# Recognition of dihydrodipicolinate reductase by an antibody Fv

The target was dihydrodipicolinate reductase from Alphaproteobacteria, possibly a single domain of it.

Target (residues unprefixed): MLRSLAICGVLMLAALPARAEFATVQDRATFLDLVAGRTLSRPMVTLKVTPDGAISGQGALWQVTGAWTWREGYFCRDLNWGGDALGYDCQVVLARGDTIRFVAERGRGDQAEFKLR

Starting Fv (heavy chain H: and light chain L:, each numbered sequentially): VH: DVQLQESGPSLVKPSQTLSLTCSVTGDSIDNNGWSWIRKFPGNRLEYMGYVLDFEFKGYNPSLKSRISITRDTSKNQYYLDLNSVTTEDTATYYCANFDGIYWGQGTLVTVSA VL: DIVLTQSPATLSVTPGNSVSLSCRASQSVSTHLHWYQQKSHESPRLLIKAASTLVSGIPSRFSGSGSGTDFTLSINSVETEDFGMYFCQQVYSPRLTFGGGTKLEIK

Structure prediction before any mutation:
């Protein structure tokens, strides 16, 4: 019988968003629901991530440009910053309320958190 | 009040990696960008690099293949690793915030066989 | 990379007199240039940001001017505490650079 899955699914969703731990963002559509039309903000860094695969923004005093794709559950991006290429990386994405976290090197590296505005 | 303190070895042998720590108190390292600067004998300053977060880092091109600047927010520290040092890397090393308002006292590192 | 050339390399002055220190950039840096002081056995101290903005707590005898490629740090009525090294720094490029410095010394 599959009745418990529907009830658990609804209750789990209602319980998780309010004060839950970070949840892994597993697909492109869920990722875009979080970031499209919003600004990712942290001290000295603001970014926008658009559905057409573009990244734009500012870090410190210099402009950010770049591109992203969603590959195998990772946010993969290539960035330029003030004219310098920052290199290619694929990252695990997690979310909690209006906070989004990126973890470099497919989840093995450093992390950064942004507020969604 | 924000304070920065460098720590690490004062003597490093050629070809080794120079590793320094900057300990920050009085604010979270997430609230600023953080730099390493060095002063050579003869009073020349060199901007080595900085980090805003893991994504947004800037390194001096002359050091780009040898330098790494990283952070640990749980310890409120950031780090300098400089690989393959030579005697030309002998200098006083400073940590500072990106805007140049807060500075450590500096630590002299001598590279000698 | 953006090279900053400071002149003179050494400037000797009697306290009470006024001086000007030059910083020239190899390309335009707009107003994105800072000035630092470093006295013997001290860490650098930011004096002027963005070519002309005096940092809080810095004496008003310090002032900065210029834009593009030519910048000047002026010290009105030099005091004995002002002797030491002075550096310009450009922040126009993400690859930040310092000038070679000017040593201000007692005449």
């Amino acid at each position: 019988m599959l009745r418990s899955l529907a009830i658990c699914g609804v209750l789990m969703l209602a319980a998780l968003p309010a004060r839950a731990e970070f949840a892994t963002v597993q697909d492109r559509a869920t990722f875009l629901d979080l970031v499209a039309g919003r600004t990712l903000s942290r001290p000295m860094v603001t970014l926008k991530v658009t559905p057409d695969g573009a990244i734009s923004g500012q870090g410190a005093l210099w402009q950010v440009t770049g591109a992203w794709t969603w590959r195998e559950g990772y946010f993969c991006r290539d960035l330029n910053w003030g004219g310098d290429a920052l290199g290619y990386d694929c990252q695990v994405v997690l979310a909690r309320g209006d906070t989004i976290r990126f973890v470099a090197e497919r989840g093995r590296g450093d992390q950064a958190e942004f507020k969604l505005r | 009040d924000v304070q920065l303190q460098e720590s690490g070895p004062s003597l490093v042998k050629p070809s080794q990696t120079l590793s320094l720590t900057c300990s920050v108190t009085g604010d979270s390292i997430d609230n600023n960008g953080w730099s390493w600067i060095r002063k050579f004998p003869g009073n020349r300053l060199e901007y080595m690099g900085y980090v805003l977060d893991f994504e947004f880092k800037g390194y001096n091109p002359s050091l780009k293949s040898r330098i790494s600047i990283t952070r640990d927010t749980s310890k409120n520290q950031y780090y300098l690793d400089l690989n393959s040092v030579t005697t030309e890397d002998t200098a006083t090393y400073y940590c500072a915030n990106f805007d140049g308002i807060y500075w450590g006292q500096g630590t002299l590192v001598t590279v000698s066989a | 990379d953006i090279v900053l050339t400071q002149s003179p390399a050494t400037l000797s002055v009697t306290p009470g007199n006024s001086v000007s220190l030059s910083c020239r950039a190899s390309q335009s840096v707009s107003t994105h240039l800072h000035w630092y002081q470093q006295k013997s056995h001290e860490s650098p101290r930011l004096l002027i940001k963005a070519a002309s903005t005096l940092v809080s707590g810095i004496p008003s005898r310090f002032s900065g001017s210029g834009s593009g490629t030519d910048f000047t740090l002026s010290i009105n009525s030099v005091e004995t505490e002002d002797f030491g090294m002075y550096f310009c720094q450009q922040v126009y490029s993400p690859r930040l650079t310092f000038g070679g410095g000017t040593k201000l010394e007692i005449k």

All structures and outcomes described here were computed with a structural model and remain unverified by measurement.

1. The first round introduced H:D53S into CDR-H2, where the aspartate formed a salt bridge with target R42 and rested against A112. In our computational screen, the mutation was predicted to leave binding about unchanged. Serine only grazed R42, which suggested that the salt bridge was dispensable. The starting design remained the template, the best design so far.

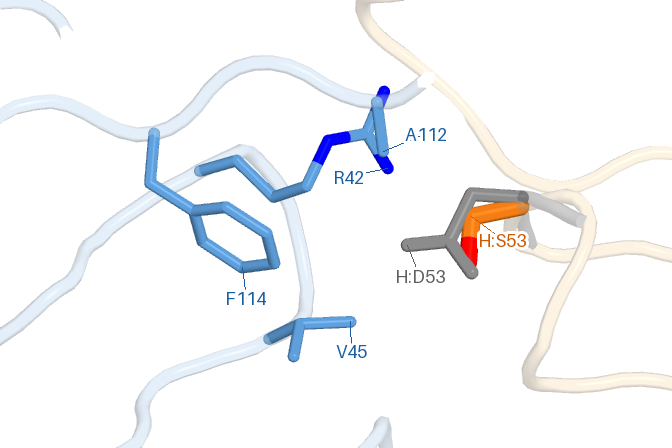
H:D53S near target R42, V45 and A112, with the old side chain in gray, the new one in orange and target residues in blue. Here and below, any dashes link polar atoms that lie close in one sampled model; the description keeps to bonds found in a majority of the models.

2. H:F98K replaced a CDR-H3 phenylalanine that lay against target M44, A60 and W62. In this variant, the modelled interaction was weakened, and the template was kept. Lysine still reached M44 and A60 but lost W62. Its flexible, charged side chain was probably a poor substitute for a ring on this nonpolar surface.

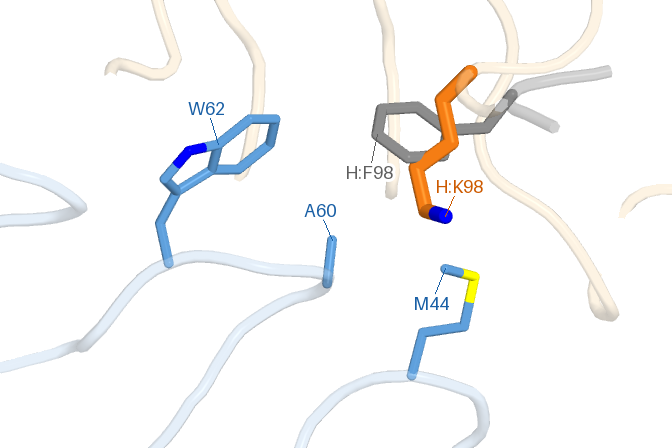
H:F98K with target M44, A60 and W62.

3. H:F54Y+H:K57R altered CDR-H2, where H:F54 covered target Q91, A104, D110, Q111 and A112, while H:K57 skirted W81 and L86. Predicted binding was on par with that of the template, which stayed in place. Tyrosine retained the ring's contacts and added a hydrogen bond to Q91, while arginine remained peripheral. H:L52 lost its backbone hydrogen bond to R42, which may have offset any gain.

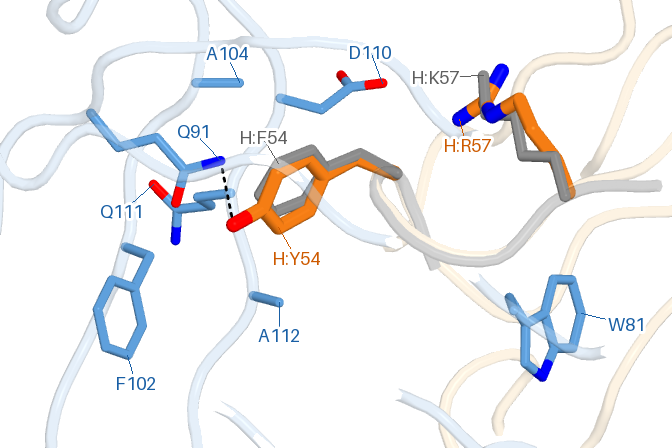
H:F54Y+H:K57R with target residues including W81, Q91, A104 and D110.

4. L:S93T added a methyl group to a CDR-L3 serine in marginal contact with target W62. Per the model, it probably enhanced recognition, and the variant became the template. Threonine was just as marginal, but neighbouring L:P94 now met W81, while CDR-H2 shed some contacts. The branched side chain may have steadied the light-chain loop, although its own contacts did not explain the gain.

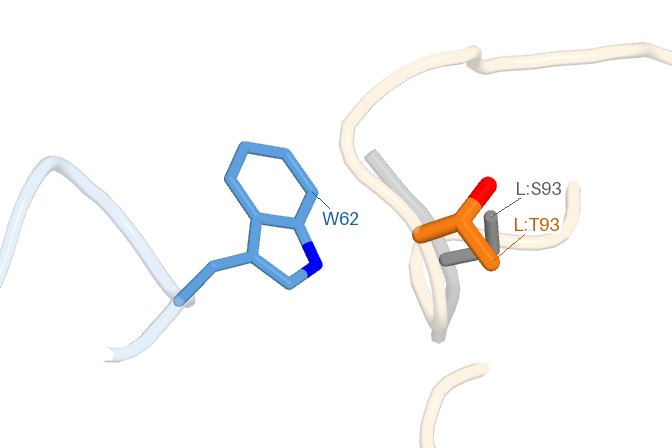
L:S93T beside target W62.

5. L:R95Q removed the charge from a CDR-L3 residue that formed a salt bridge with target D84. The variant was assessed as a probably weaker binder and was set aside. Glutamine hydrogen-bonded to D84, and L:P94 lost its contact with W81. A neutral donor apparently could not replace the attraction between arginine and the carboxylate.

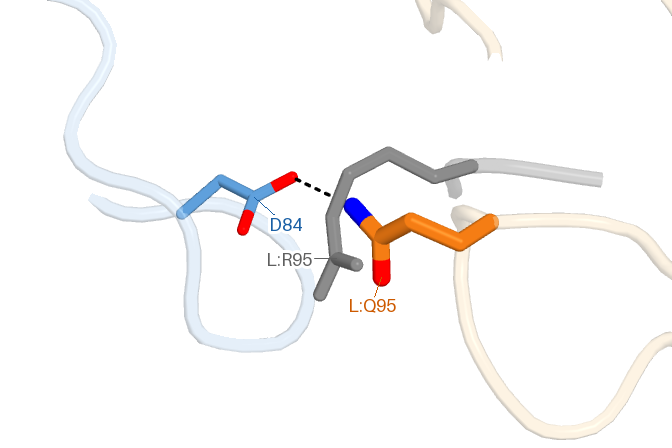
L:R95Q with target D84.

6. H:N32F+L:T93M enlarged two peripheral residues, H:N32 in CDR-H1 near target P43 and M44, and L:T93 near W62. Our screen predicted that the pair would weaken binding, so the template stood. Phenylalanine merely brushed M44, as methionine did W62. The added nonpolar bulk found no substantial contact, but the contacts did not reveal which mutation was responsible for the loss.

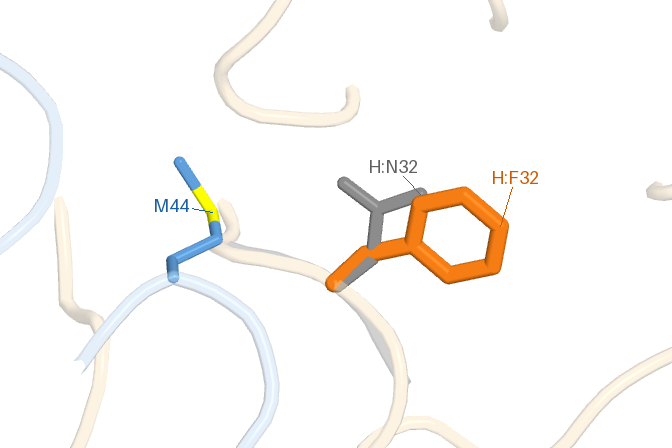
The H:N32F mutation beside target M44.

7. H:D53L+H:E55S removed two CDR-H2 acids. H:D53 had paired with target R42, while H:E55 had formed a salt bridge with R77 and a hydrogen bond with Q91. The predicted interaction was preserved, and the template was unchanged. Leucine lay against R42, V45 and A112, and serine hydrogen-bonded to R77 and touched L86. Framework residue H:R71 gained a salt bridge to D110. These new contacts plausibly compensated for the lost charge pairs.

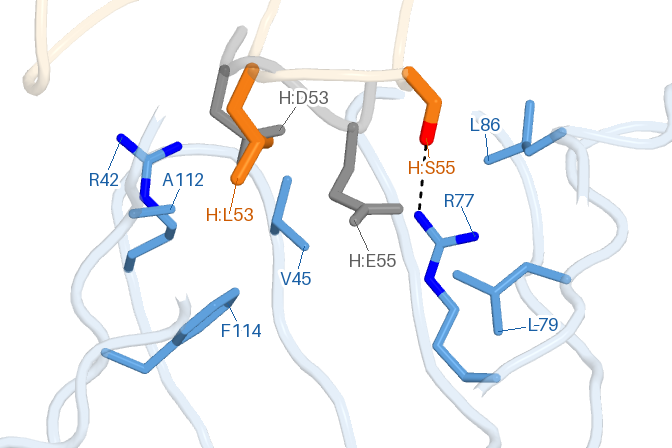
H:D53L+H:E55S with target residues including R42, V45, R77 and L86.

8. H:E55R+H:F56Q reversed the charge facing target R77 and replaced a CDR-H2 ring nestled among V45, V64, W81 and L86. Computed binding was far worse than that of the template, and the pair was discarded. Arginine formed salt bridges with D89 and E105 but sat close to the like-charged R77. Glutamine kept only W81, and several contacts with R42 disappeared elsewhere. Charge repulsion and lost hydrophobic packing could both have contributed.

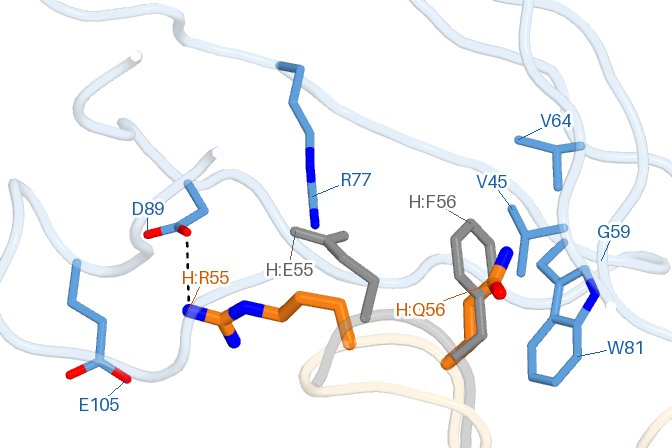
H:E55R+H:F56Q with target residues including V45, V64, R77, W81, D89 and E105.

9. H:E55P put proline in place of the glutamate that engaged target R77 and Q91. According to the model, recognition was probably enhanced, and this variant became the template. Proline made only glancing contact with R42, R77, L79 and L86. Around it, however, the backbones of H:D53 and H:F54 gained hydrogen bonds to R42, and H:F56 also reached that arginine, while H:D30 and H:L52 released it. Proline restricts backbone rotation, so it may have favored a loop shape that held R42 well enough to outweigh the lost salt bridges.

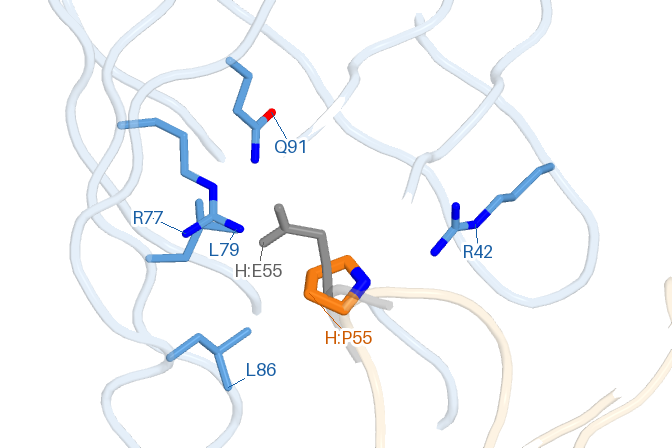
H:E55P with target R42, R77, L79, L86 and Q91.

10. H:D53S was tried again on the proline-containing template, where the aspartate held target R42 through both a salt bridge and a backbone hydrogen bond. The change was judged probably neutral for binding and was not adopted. Serine hydrogen-bonded to R42, H:P55 settled against L86, and H:F56 lost R42. As before, a negative charge seemed unnecessary at this position.

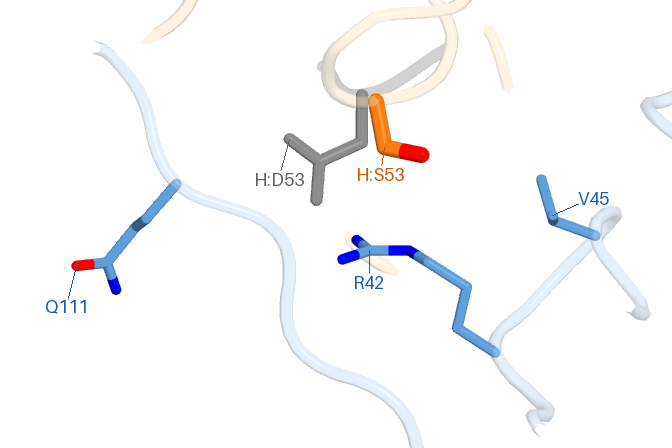
H:D53S with target R42, V45 and Q111.

11. H:F56M+H:K57F replaced the ring that contacted target R42, V45, V64, W81 and L86, together with the lysine at the edge of W81. The screen predicted much weaker binding, and the template was retained. Methionine touched V45, G59 and W81 but missed R42, V64 and L86, while the new phenylalanine stayed peripheral. Poorer filling of the hydrophobic site was a plausible cause, although the two mutations were not separated.

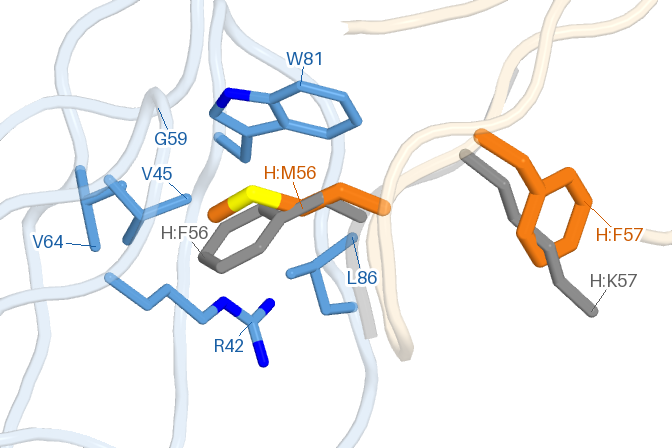
H:F56M+H:K57F with target R42, V45, G59, V64, W81 and L86.

12. H:N32E+H:F56I placed an acid at the CDR-H1 position bordering target M44 and a branched aliphatic residue at the site among V45, V64, W81 and L86. In this variant, the modelled interaction was greatly weakened, and neither mutation was kept. Glutamate stayed at the margin, isoleucine retained only W81, and the backbone hydrogen bonds from H:D53 and H:F54 to R42 were lost. Isoleucine may have been too short to span the site, though a cost from the glutamate could not be excluded.

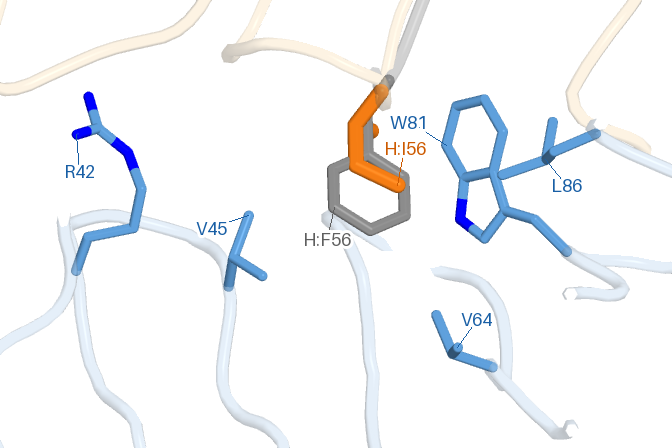
The H:F56I mutation with target R42, V45, V64, W81 and L86.

13. H:F56H changed only the ring seated among target R42, V45, V64, W81 and L86. Binding was predicted to be worse than that of the template, which was kept. Histidine hydrogen-bonded to W81 and still met L86, but lost R42 and both valines. This single mutation showed that the position mattered in its own right. Together with the glutamine, methionine and isoleucine variants, it suggested that the site preferred a broad, nonpolar ring.

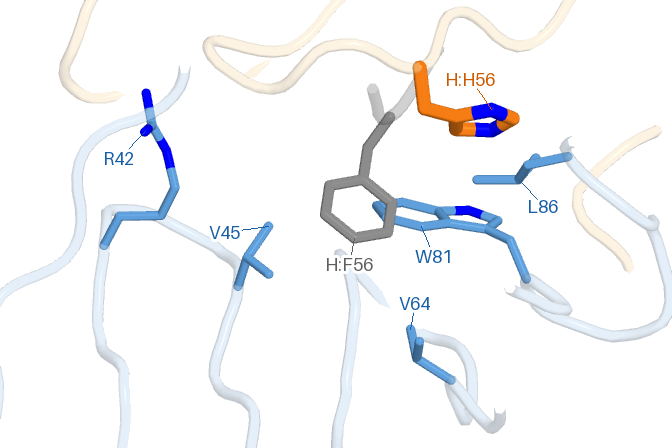
H:F56H with target R42, V45, V64, W81 and L86.

14. H:L52I+H:D53S combined an isomer of the CDR-H2 leucine lying against target M44 and A60 with replacement of the aspartate paired with R42. Per the model, the pair probably enhanced recognition, and it became the template. Isoleucine kept M44 and A60, serine bonded to R42 through both backbone and side chain, and H:P55 met L86. Because H:D53S alone had been neutral on the same template, the gain probably required isoleucine, by itself or together with serine. Branching near the backbone may have steadied the loop, but the contacts offered no clear explanation.

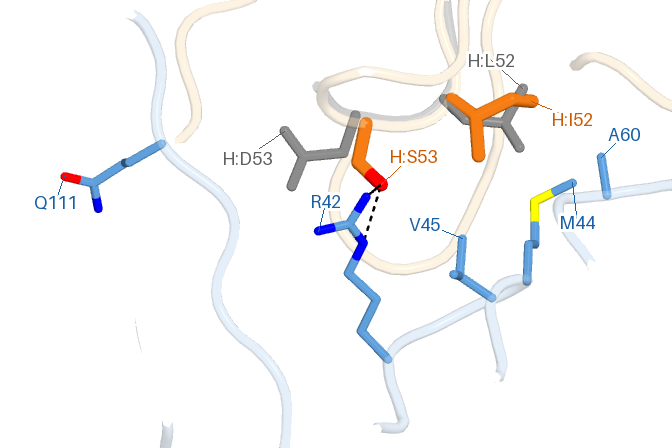
H:L52I+H:D53S with target R42, M44, V45, A60 and Q111.

15. H:Y50N shortened a CDR-H2 tyrosine that leaned against target W62 and W81. The variant was rated a probably weaker binder and was not carried forward. Asparagine lost W62 and scarcely reached W81, although H:I52 gained contact with the latter. A small amide presumably could not supply the flat surface that the two indole rings favored.

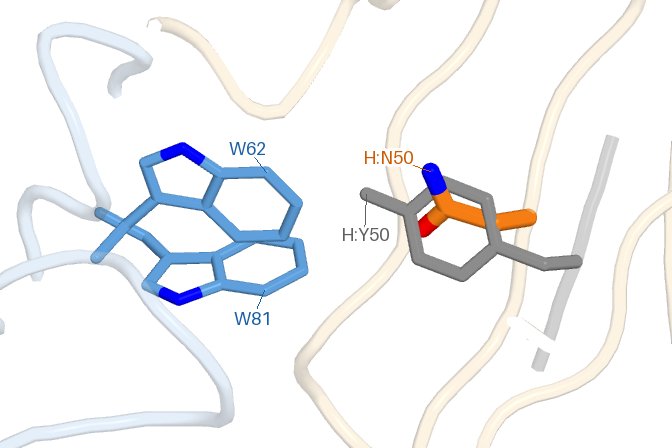
H:Y50N with target W62 and W81.

The best design overall came from round 14. It carried H:L52I+H:D53S+H:E55P+L:S93T and was predicted to bind far better than the starting Fv, with a confidently modelled interface.

Final Fv: VH: DVQLQESGPSLVKPSQTLSLTCSVTGDSIDNNGWSWIRKFPGNRLEYMGYVISFPFKGYNPSLKSRISITRDTSKNQYYLDLNSVTTEDTATYYCANFDGIYWGQGTLVTVSA VL: DIVLTQSPATLSVTPGNSVSLSCRASQSVSTHLHWYQQKSHESPRLLIKAASTLVSGIPSRFSGSGSGTDFTLSINSVETEDFGMYFCQQVYTPRLTFGGGTKLEIK

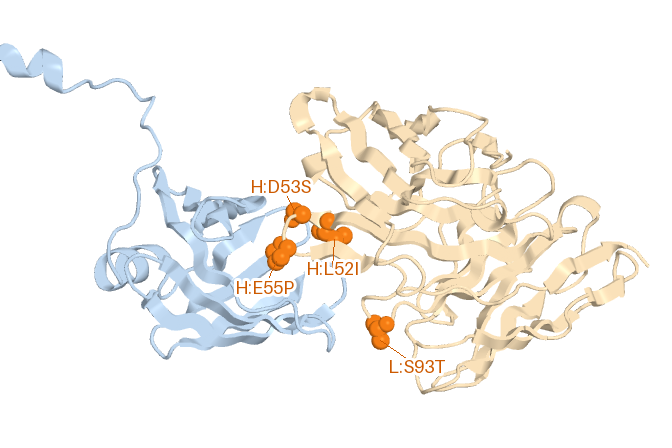
The whole final complex, with the target in pale blue, the binder in pale orange and side chains that differ from the start as orange spheres.

Taken together, the predictions favored aromatic side chains against the target's nonpolar surface: phenylalanine at H:56 among V45, V64, W81 and L86, tyrosine at H:50 against W62 and W81, and phenylalanine at H:98 over M44, A60 and W62. L:V91, L:Y92, L:P94 and L:L96 completed the contacts around W62, though they were never varied. The charge pair with the clearest support was L:R95 with target D84.

Elsewhere, the model appeared to reward loop shape more than charge. It favored proline at H:55, isoleucine at H:52 alongside serine at H:53, and threonine at L:93, with target R42 held by hydrogen bonds from H:53 and the H:54 backbone. Neither acid at H:53 or H:55 was required, and H:54 appeared to accept tyrosine as well as phenylalanine. The predictions argued against smaller, more polar or nonaromatic replacements at H:50, H:56 and H:98, and against neutralizing L:95. Arginine at H:55 beside target R77 and bulkier residues at H:32 or L:93 also appeared in poorer designs, but only in combination with other mutations.